Molecular recognition of the sulfur relay protein DsrC by a minibinder

DsrC is a small sulfur relay protein, in this case from sulfur-oxidizing symbionts. The sequence studied here may represent one domain of it.

Target sequence: MGITQLKQATAFIAVEVDEEGFLEDFNNWSESFADAIALDHGLTLDYEKLQLVGRMREAYVRNGSIISLRKMCRENEIDKKRIQHLFGSCLLLWRLSGLPYPGEEARSYLS

The starting design is a helical minibinder of 63 residues.

Starting sequence: PSLESLGLAGEEGRKFLRFVKPIIRRIRRRNGLEETRRRIERMENPDMREYFRVALEEVLAEQ

Here is the predicted structure of the unmutated complex.
């Protein structure tokens, strides 16, 4: 399952972030990274949120851009309001997913 | 439990602490110690909860 695979990836990966708190190396993502970001924002990561983080990361692998969010939403039949309810913003989902700095315009759009 | 008993002995534990401790210090500075503990205690993954408990203990020991 996606959650089990994400959990197994958490144990041993050093995590570096840029000046804005975005993960520098996509492949260094871990559950401990996501939990640290969630803690910083006062968010509890439950199974549903971790599933969506996994799906967001899978979509990014296929698409490599801000379009990944729209495709993930379509594929999972959710909208921006649901993401805002669960995560507070699309930007926080992006940060939790360990995706790289999306550019100034995209960052504003995700907020 | 210690980071060693949780599988984060040695360099791995140091890397984890180096990443997490600044975040814990920021939360404590902005929200206070009680809120920092509450956030850690409500984490759903018990292994992560223990990792972050150890990280908080390390931050507190710096004083």
């Amino acid at each position: 399952m996606g959650i089990t695979q994400l959990k197994q990836a958490t144990a041993f990966i050093a995590v570096e972030v840029d000046e804005e708190g975005f993960l520098e190396d996509f492949n260094n993502w871990s559950e401990s990274f996501a939990d640290a970001i969630a803690l910083d924002h006062g968010l509890t990561l439950d199974y549903e949120k971790l599933q969506l983080v996994g799906r967001m990361r899978e979509a990014y692998v296929r698409n490599g851009s801000i379009i990944s969010l729209r495709k993930m939403c379509r594929e999972n039949e959710i909208d921006k309001k649901r993401i805002q309810h669960l995560f507070g913003s699309c930007l926080l989902l992006w940060r939790l997913s360990g995706l790289p700095y999306p550019g100034e315009e995209a960052r504003s759009y995700l907020s | 439990p210690s980071l060693e008993s949780l599988g984060l002995a040695g360099e791995e534990g140091r890397k984890f602490l180096r990443f997490v401790k600044p975040i814990i210090r920021r939360i404590r500075r902005r929200n206070g110690l009680e809120e920092t503990r509450r956030r850690i205690e409500r984490m759903e993954n018990p292994d992560m909860r223990e990792y972050f408990r150890v990280a908080l203990e390390e931050v507190l020991a710096e004083q």

The site on DsrC centers on a helix in which the acidic Glu31, Asp35 and Asp40 are interspersed with Ser32, Ala36 and Leu39. Beside it lie the following loop, which includes Gly42, Thr44 and Asp46, and the segment near the target's N terminus. The binder faces this surface with three helices and the loop between the second and third, and its Arg26 forms a salt bridge with the target's Asp40.

All structures and binding effects described here are computed, and would have to be confirmed by experiment. Each candidate is made from, and compared with, the best design so far, called the parent.

The first candidate is F16I+I27L, both in the binder's first helix. Phe16 rests on the target's Ser32, and Ile27 on its Leu39 and Asp40. The candidate ranks far lower, and no reliable binding arrangement emerges. Both edits preserve hydrophobic character, so shape may matter at one or both positions.

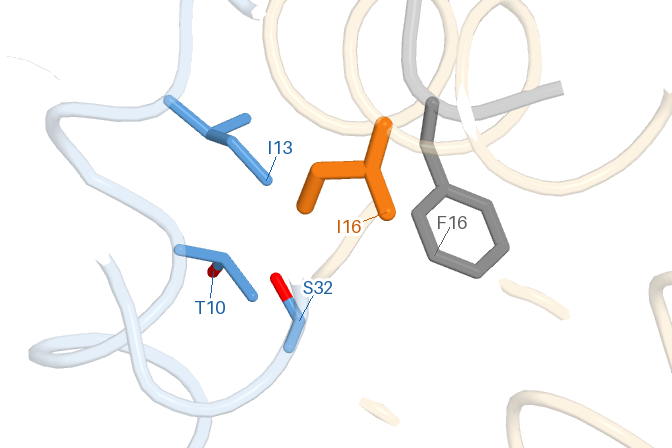
Close-up of F16I near target Thr10, Ile13 and Ser32, with the old side chain in gray, the new one in orange and target residues in blue. These views use one predicted model apiece and draw its polar contacts as dashes; the description keeps to bonds found in a majority of the models.

F19L+I23M alters the middle of the same helix, where Phe19 lies against target Val15, Phe33 and Ala36, and Ile23 against Ala36 and Asp40. Computed binding goes down. The binder docks differently, with Leu19 on target Leu39, Gly42 and Thr44, and Met23 on Phe12, Ile13, Asp35 and Ala36. Both find new partners, but the arrangement as a whole apparently fits less well.

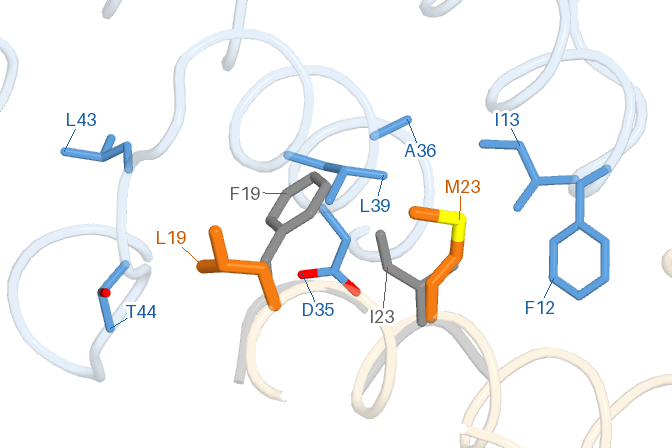
Overlay of F19L and I23M with target Phe12, Ile13, Asp35, Ala36, Leu39 and Thr44.

In F19H+E44W, the same phenylalanine is replaced along with Glu44, a binder loop residue that touches target Thr44 and sits close to the like charge of Asp46. This pair is expected to reduce affinity. In another altered pose, His19 meets target Leu39 and Leu43 and hydrogen-bonds to the Leu43 backbone, while Trp44 lies on Gln8. Any relief from charge repulsion seems insufficient to offset the rearrangement.

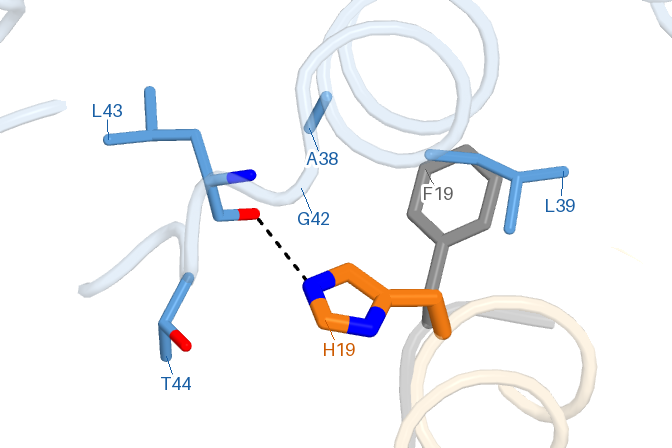
Overlay of F19H with target Ala38, Leu39, Gly42, Leu43 and Thr44.

I23K+M48I replaces Ile23, on target Ala36 and Asp40, and Met48 of the third helix, on target Glu31 and Ser32. Computed binding drops sharply, leaving the binder's placement uncertain. Although a lysine could in principle pair with Asp40, the loss of compact packing at 23, or of methionine's flexible reach at 48, may cost more.

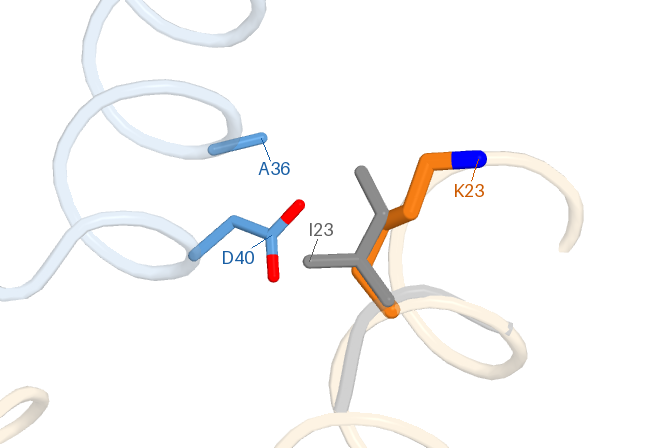
I23K superimposed on the parent complex, with target Ala36 and Asp40.

R39W+N45D changes two hydrogen-bonding residues. Arg39, in the second helix, bonds to the backbone of target Leu39 and Asp40 and lies against Leu39 and Gly42; Asn45, in the loop, bonds to target Glu31. The candidate ranks much lower and has no dependable pose. Tryptophan probably cannot reproduce arginine's spread of hydrogen-bond donors, and aspartate would bring a negative charge toward Glu31.

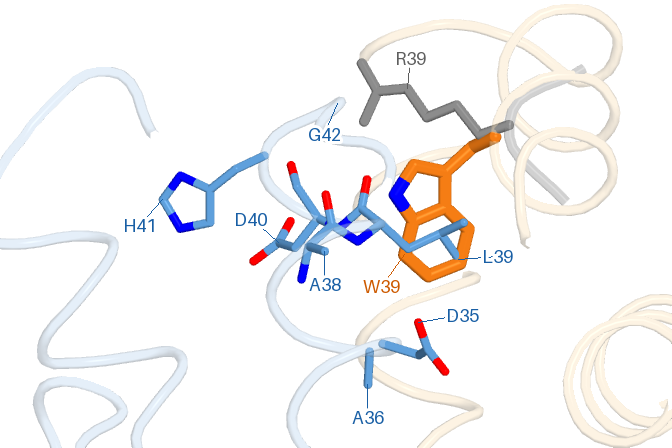
R39W superimposed on the parent complex, with target Asp35, Leu39, Asp40 and Gly42.

E12A+F16P returns to the first helix, where Glu12 grazes target Phe12 and Phe16 rests on Ser32. A large reduction in affinity is expected. The binder takes up a different position, in which neither new residue keeps a steady hold on the target. Proline lacks a backbone amide hydrogen and may distort the helix, besides removing the aromatic ring.

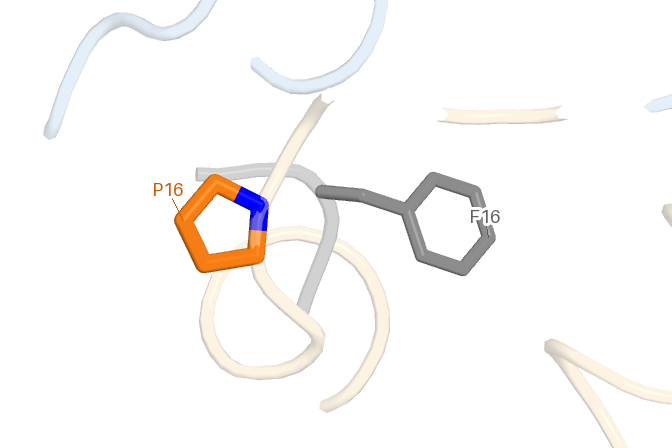
Overlay of F16P, with no target residue drawn.

R39W+E44I again replaces the arginine that bonds to the target backbone, now together with the glutamate near target Asp46. Computed binding falls steeply, and the model settles on no clear complex. R39W is common to two such results, which casts suspicion on it, though it is never tested alone.

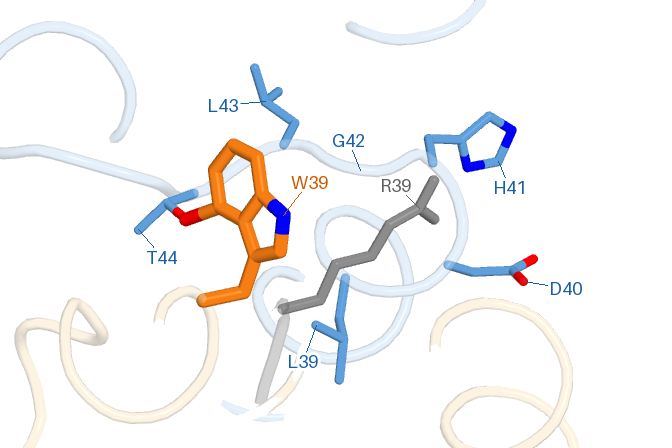
Close-up of R39W with target Leu39, Asp40, His41, Gly42, Leu43 and Thr44.

L8F+V20I enlarges two residues that only brush the target: Leu8, in an early loop, near target Ala11, and Val20, in the first helix, near Ala36. This candidate ranks far below the parent, without a trustworthy pose. Such light contacts do not explain the result; the extra bulk might disturb the binder's own packing.

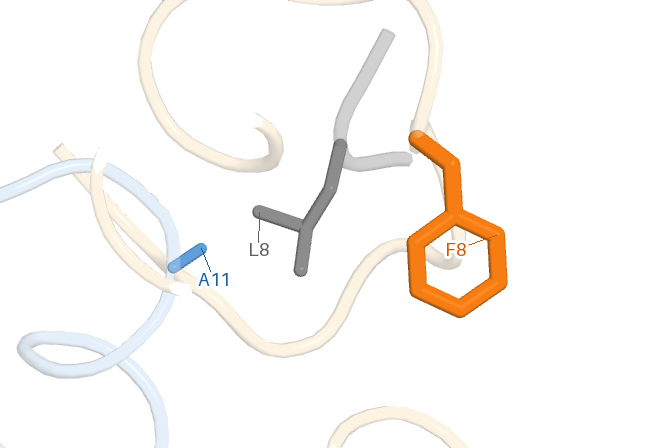
L8F superimposed on the parent complex, with target Ala11.

D47W+M48Y places aromatic residues in the third helix. Asp47 makes only glancing contact with target Lys7, while Met48 lies on Glu31 and Ser32. Computed binding goes down. Trp47 spreads over target Met1, Gln5, Leu6 and Ala9, and Tyr48 keeps the methionine's partners. The contacts offer no clear cause, and show that covering more surface need not improve a design.

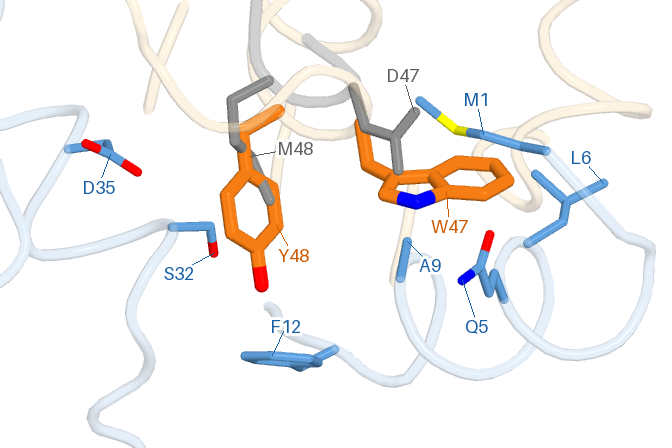
Close-up of D47W and M48Y with target Met1, Gln5, Leu6, Ala9 and Ser32.

G7A+R39L pairs a loop glycine that has no regular target contact with the arginine bonded to the backbone of target Leu39 and Asp40. The edits are expected to reduce affinity greatly, and no convincing docking is found. Leucine has no side-chain donors, which fits the idea that position 39 needs them, although losing the flexible glycine could also matter.

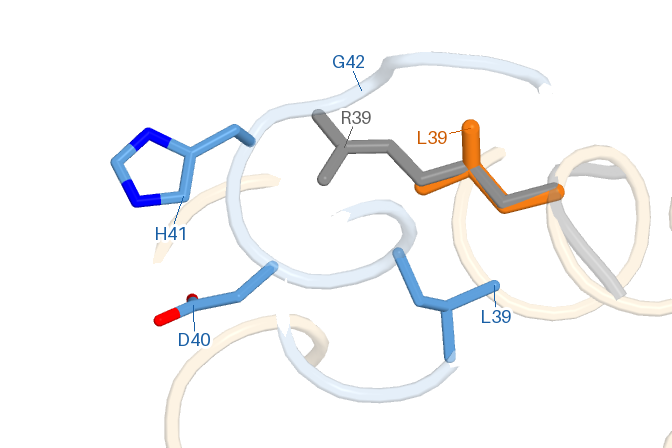
R39L superimposed on the parent complex, with target Leu39, Asp40, His41 and Gly42.

E12K+R30S changes two charged residues of the first helix. Glu12 just reaches target Phe12, and Arg30 just reaches Asp40. The candidate ranks much lower, with its binding mode unresolved. These marginal contacts give little explanation, though charged residues can also support a helix or attract the target from a distance.

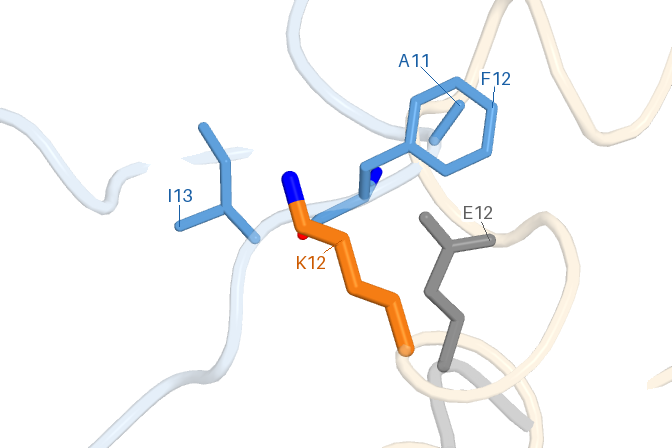
E12K superimposed on the parent complex, with target Ala11, Phe12 and Ile13.

F19K+E44L replaces the phenylalanine on target Val15, Phe33 and Ala36, and the glutamate beside Thr44 and Asp46. Computed binding goes up, and this candidate becomes the parent. The pose shifts. Lys19 lies along target Phe12 and Ile13, hydrogen-bonds to the backbone of Ile13 and Val15, and forms a salt bridge with Glu16. Leu44 nestles against target Leu45, Asp46, Tyr47 and Leu50, and its backbone bonds to Asp35.

Elsewhere, binder Lys15 gains contact with target Ile13, Val20 with Phe12, and the Asn45 backbone with Asp35. Binder Ile23 leaves target Ala36, Ile40 largely leaves Leu39, and Phe52 leaves Asp35. Lysine plausibly suits position 19 because it combines a long nonpolar stem with a charged tip, which leucine and histidine do not. Leucine at 44 trades a likely repulsion for hydrophobic packing. The earlier tryptophan and isoleucine there came with other partner edits, so the gain cannot be assigned to either change alone.

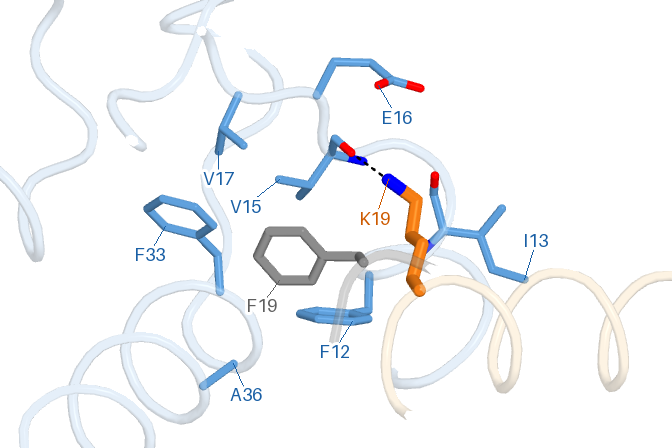
Close-up of F19K with target Phe12, Ile13, Val15, Glu16, Phe33 and Ala36.

M43H+N45Q edits the loop of this new parent. Met43 lies across target Asp35 and Leu39, while Asn45 touches Gln8 and bonds to Asp35 through its backbone. Affinity is expected to fall substantially, and the complex is no longer well defined. Glutamine could in principle keep a backbone bond, so the polar ring replacing a pliable methionine is a plausible cause.

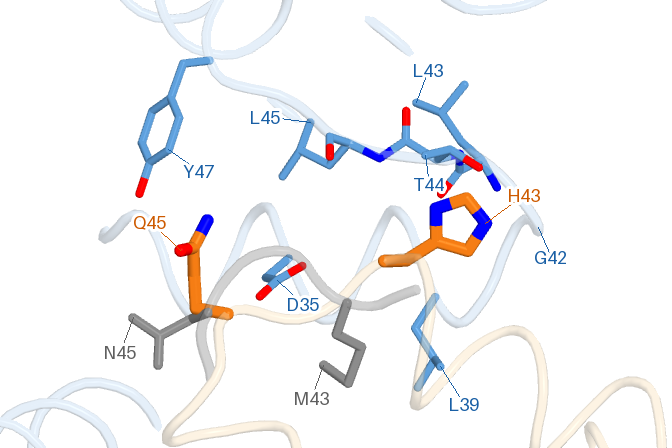
M43H and N45Q superimposed on the parent complex, with target Asp35, Leu39, Thr44 and Tyr47.

R42N+M43R replaces Arg42, which ends the second helix and hydrogen-bonds to target Thr44, and the methionine on Asp35 and Leu39. The candidate ranks far lower. The binder shifts, leaving Asn42 only skimming target Leu39 and Asp40, while Arg43 bonds to the backbone of Phe12, Ile13 and Val15 and pairs with Asp40. Binder Tyr51 gains target Met1, but Phe16 loses Phe12, Lys19 loses its bond to Val15, and Ile27 loses Asp40. The new polar contacts appear to come at the expense of the first helix's fit.

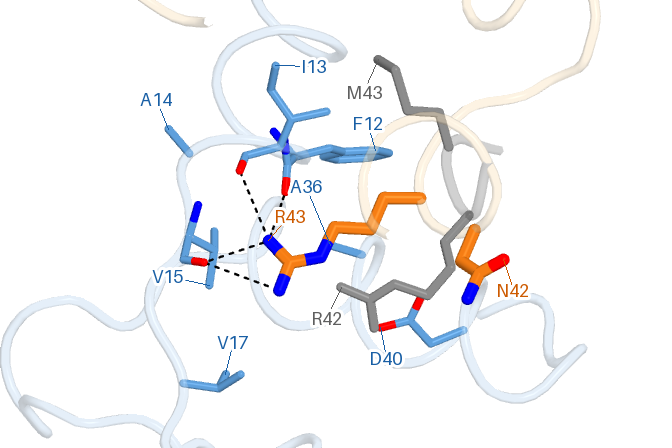
Overlay of R42N and M43R with target Phe12, Ile13, Val15 and Asp40.

K15Q+N45F changes Lys15, which rests on target Ile13, and Asn45, which touches Gln8 and makes the backbone bond to Asp35. The pair is expected to enhance affinity, and both edits are carried forward. Gln15 stays on Ile13. Phe45 keeps the backbone bond and packs against target Gln8, Glu31, Asp35 and Leu50. Binder Glu12 gains contact with target Ile13, Met48 with Gln8, and Asp47 a bond to the Ala9 backbone, while Tyr51 lets go of Gln5. The ring probably fills space that the smaller polar residues tried here cannot, although K15Q may share the credit.

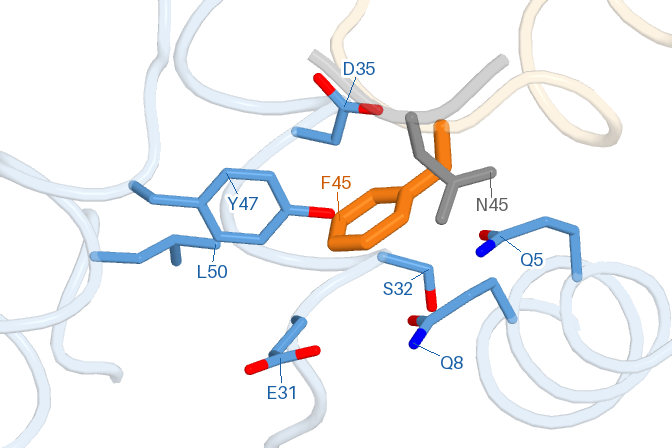
Close-up of N45F with target Gln5, Gln8, Glu31, Asp35, Tyr47 and Leu50.

I40L+M43F alters Ile40, in the second helix and in faint contact with target Leu39, and Met43, on Asp35 and Leu39. Computed binding goes down sharply, and no pose can be assigned with confidence. As with histidine and arginine, the replacement at 43 may fail to match a slender, nonpolar chain, but I40L could also disturb the binder's core.

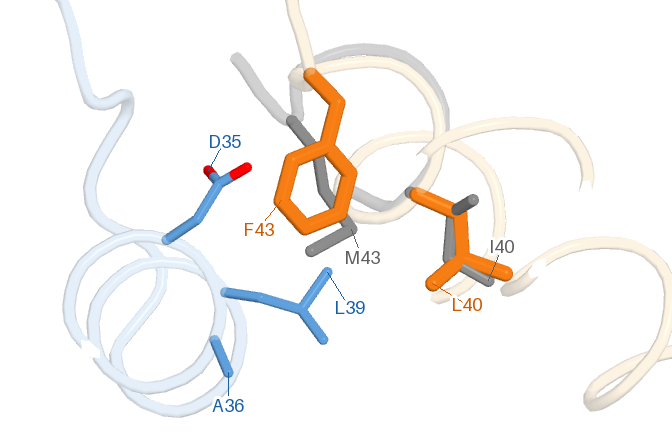
I40L and M43F superimposed on the parent complex, with target Asp35, Ala36 and Leu39.

The best design overall carries K15Q+F19K+E44L+N45F. It ranks far higher than the starting design, and its interface is predicted with confidence.

Final sequence: PSLESLGLAGEEGRQFLRKVKPIIRRIRRRNGLEETRRRIERMLFPDMREYFRVALEEVLAEQ

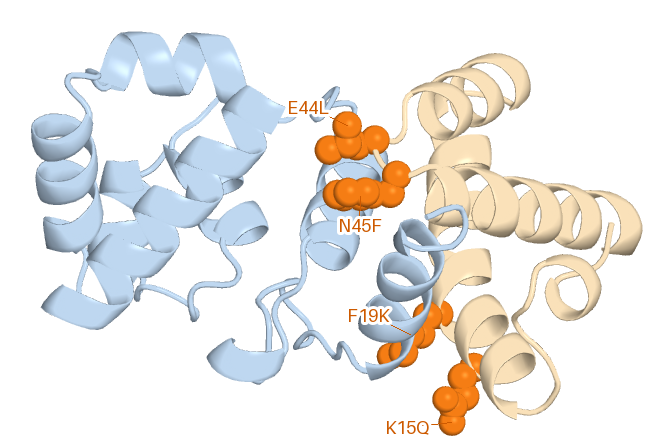
The whole final complex, with the target in pale blue, the binder in pale orange and the side chains that differ from the start as orange spheres.

Against DsrC, the predictions favor a binder that spans the target's central helix and grips both flanks. On one flank, target Phe12 and Ile13 take packing from binder Phe16, Val20 and Gln15, together with a long, positively charged residue at 19 that reaches the backbone and Glu16. On the other, hydrophobic residues at binder positions 44 and 45, leucine and phenylalanine, cover the region around target Leu50 while their backbone bonds to Asp35. Binder Asp47, Met48 and Tyr51 extend the interface to target Ala9.

In the middle, target Leu39 is covered by binder Ile27, Met43 and Phe52, and Ile23 lies against Asp40. Arginines supply the polar contacts here, Arg26 to the charge of target Asp40 and Arg39 to the backbone of Leu39 and Asp40. The predictions argue against replacing binder Arg39 with a hydrophobic residue, exchanging Met43 for a ring or a charge, putting proline in the first helix, or facing the target's acids with acidic loop residues. Because every edit is tested in a pair, these preferences remain inferences about individual positions.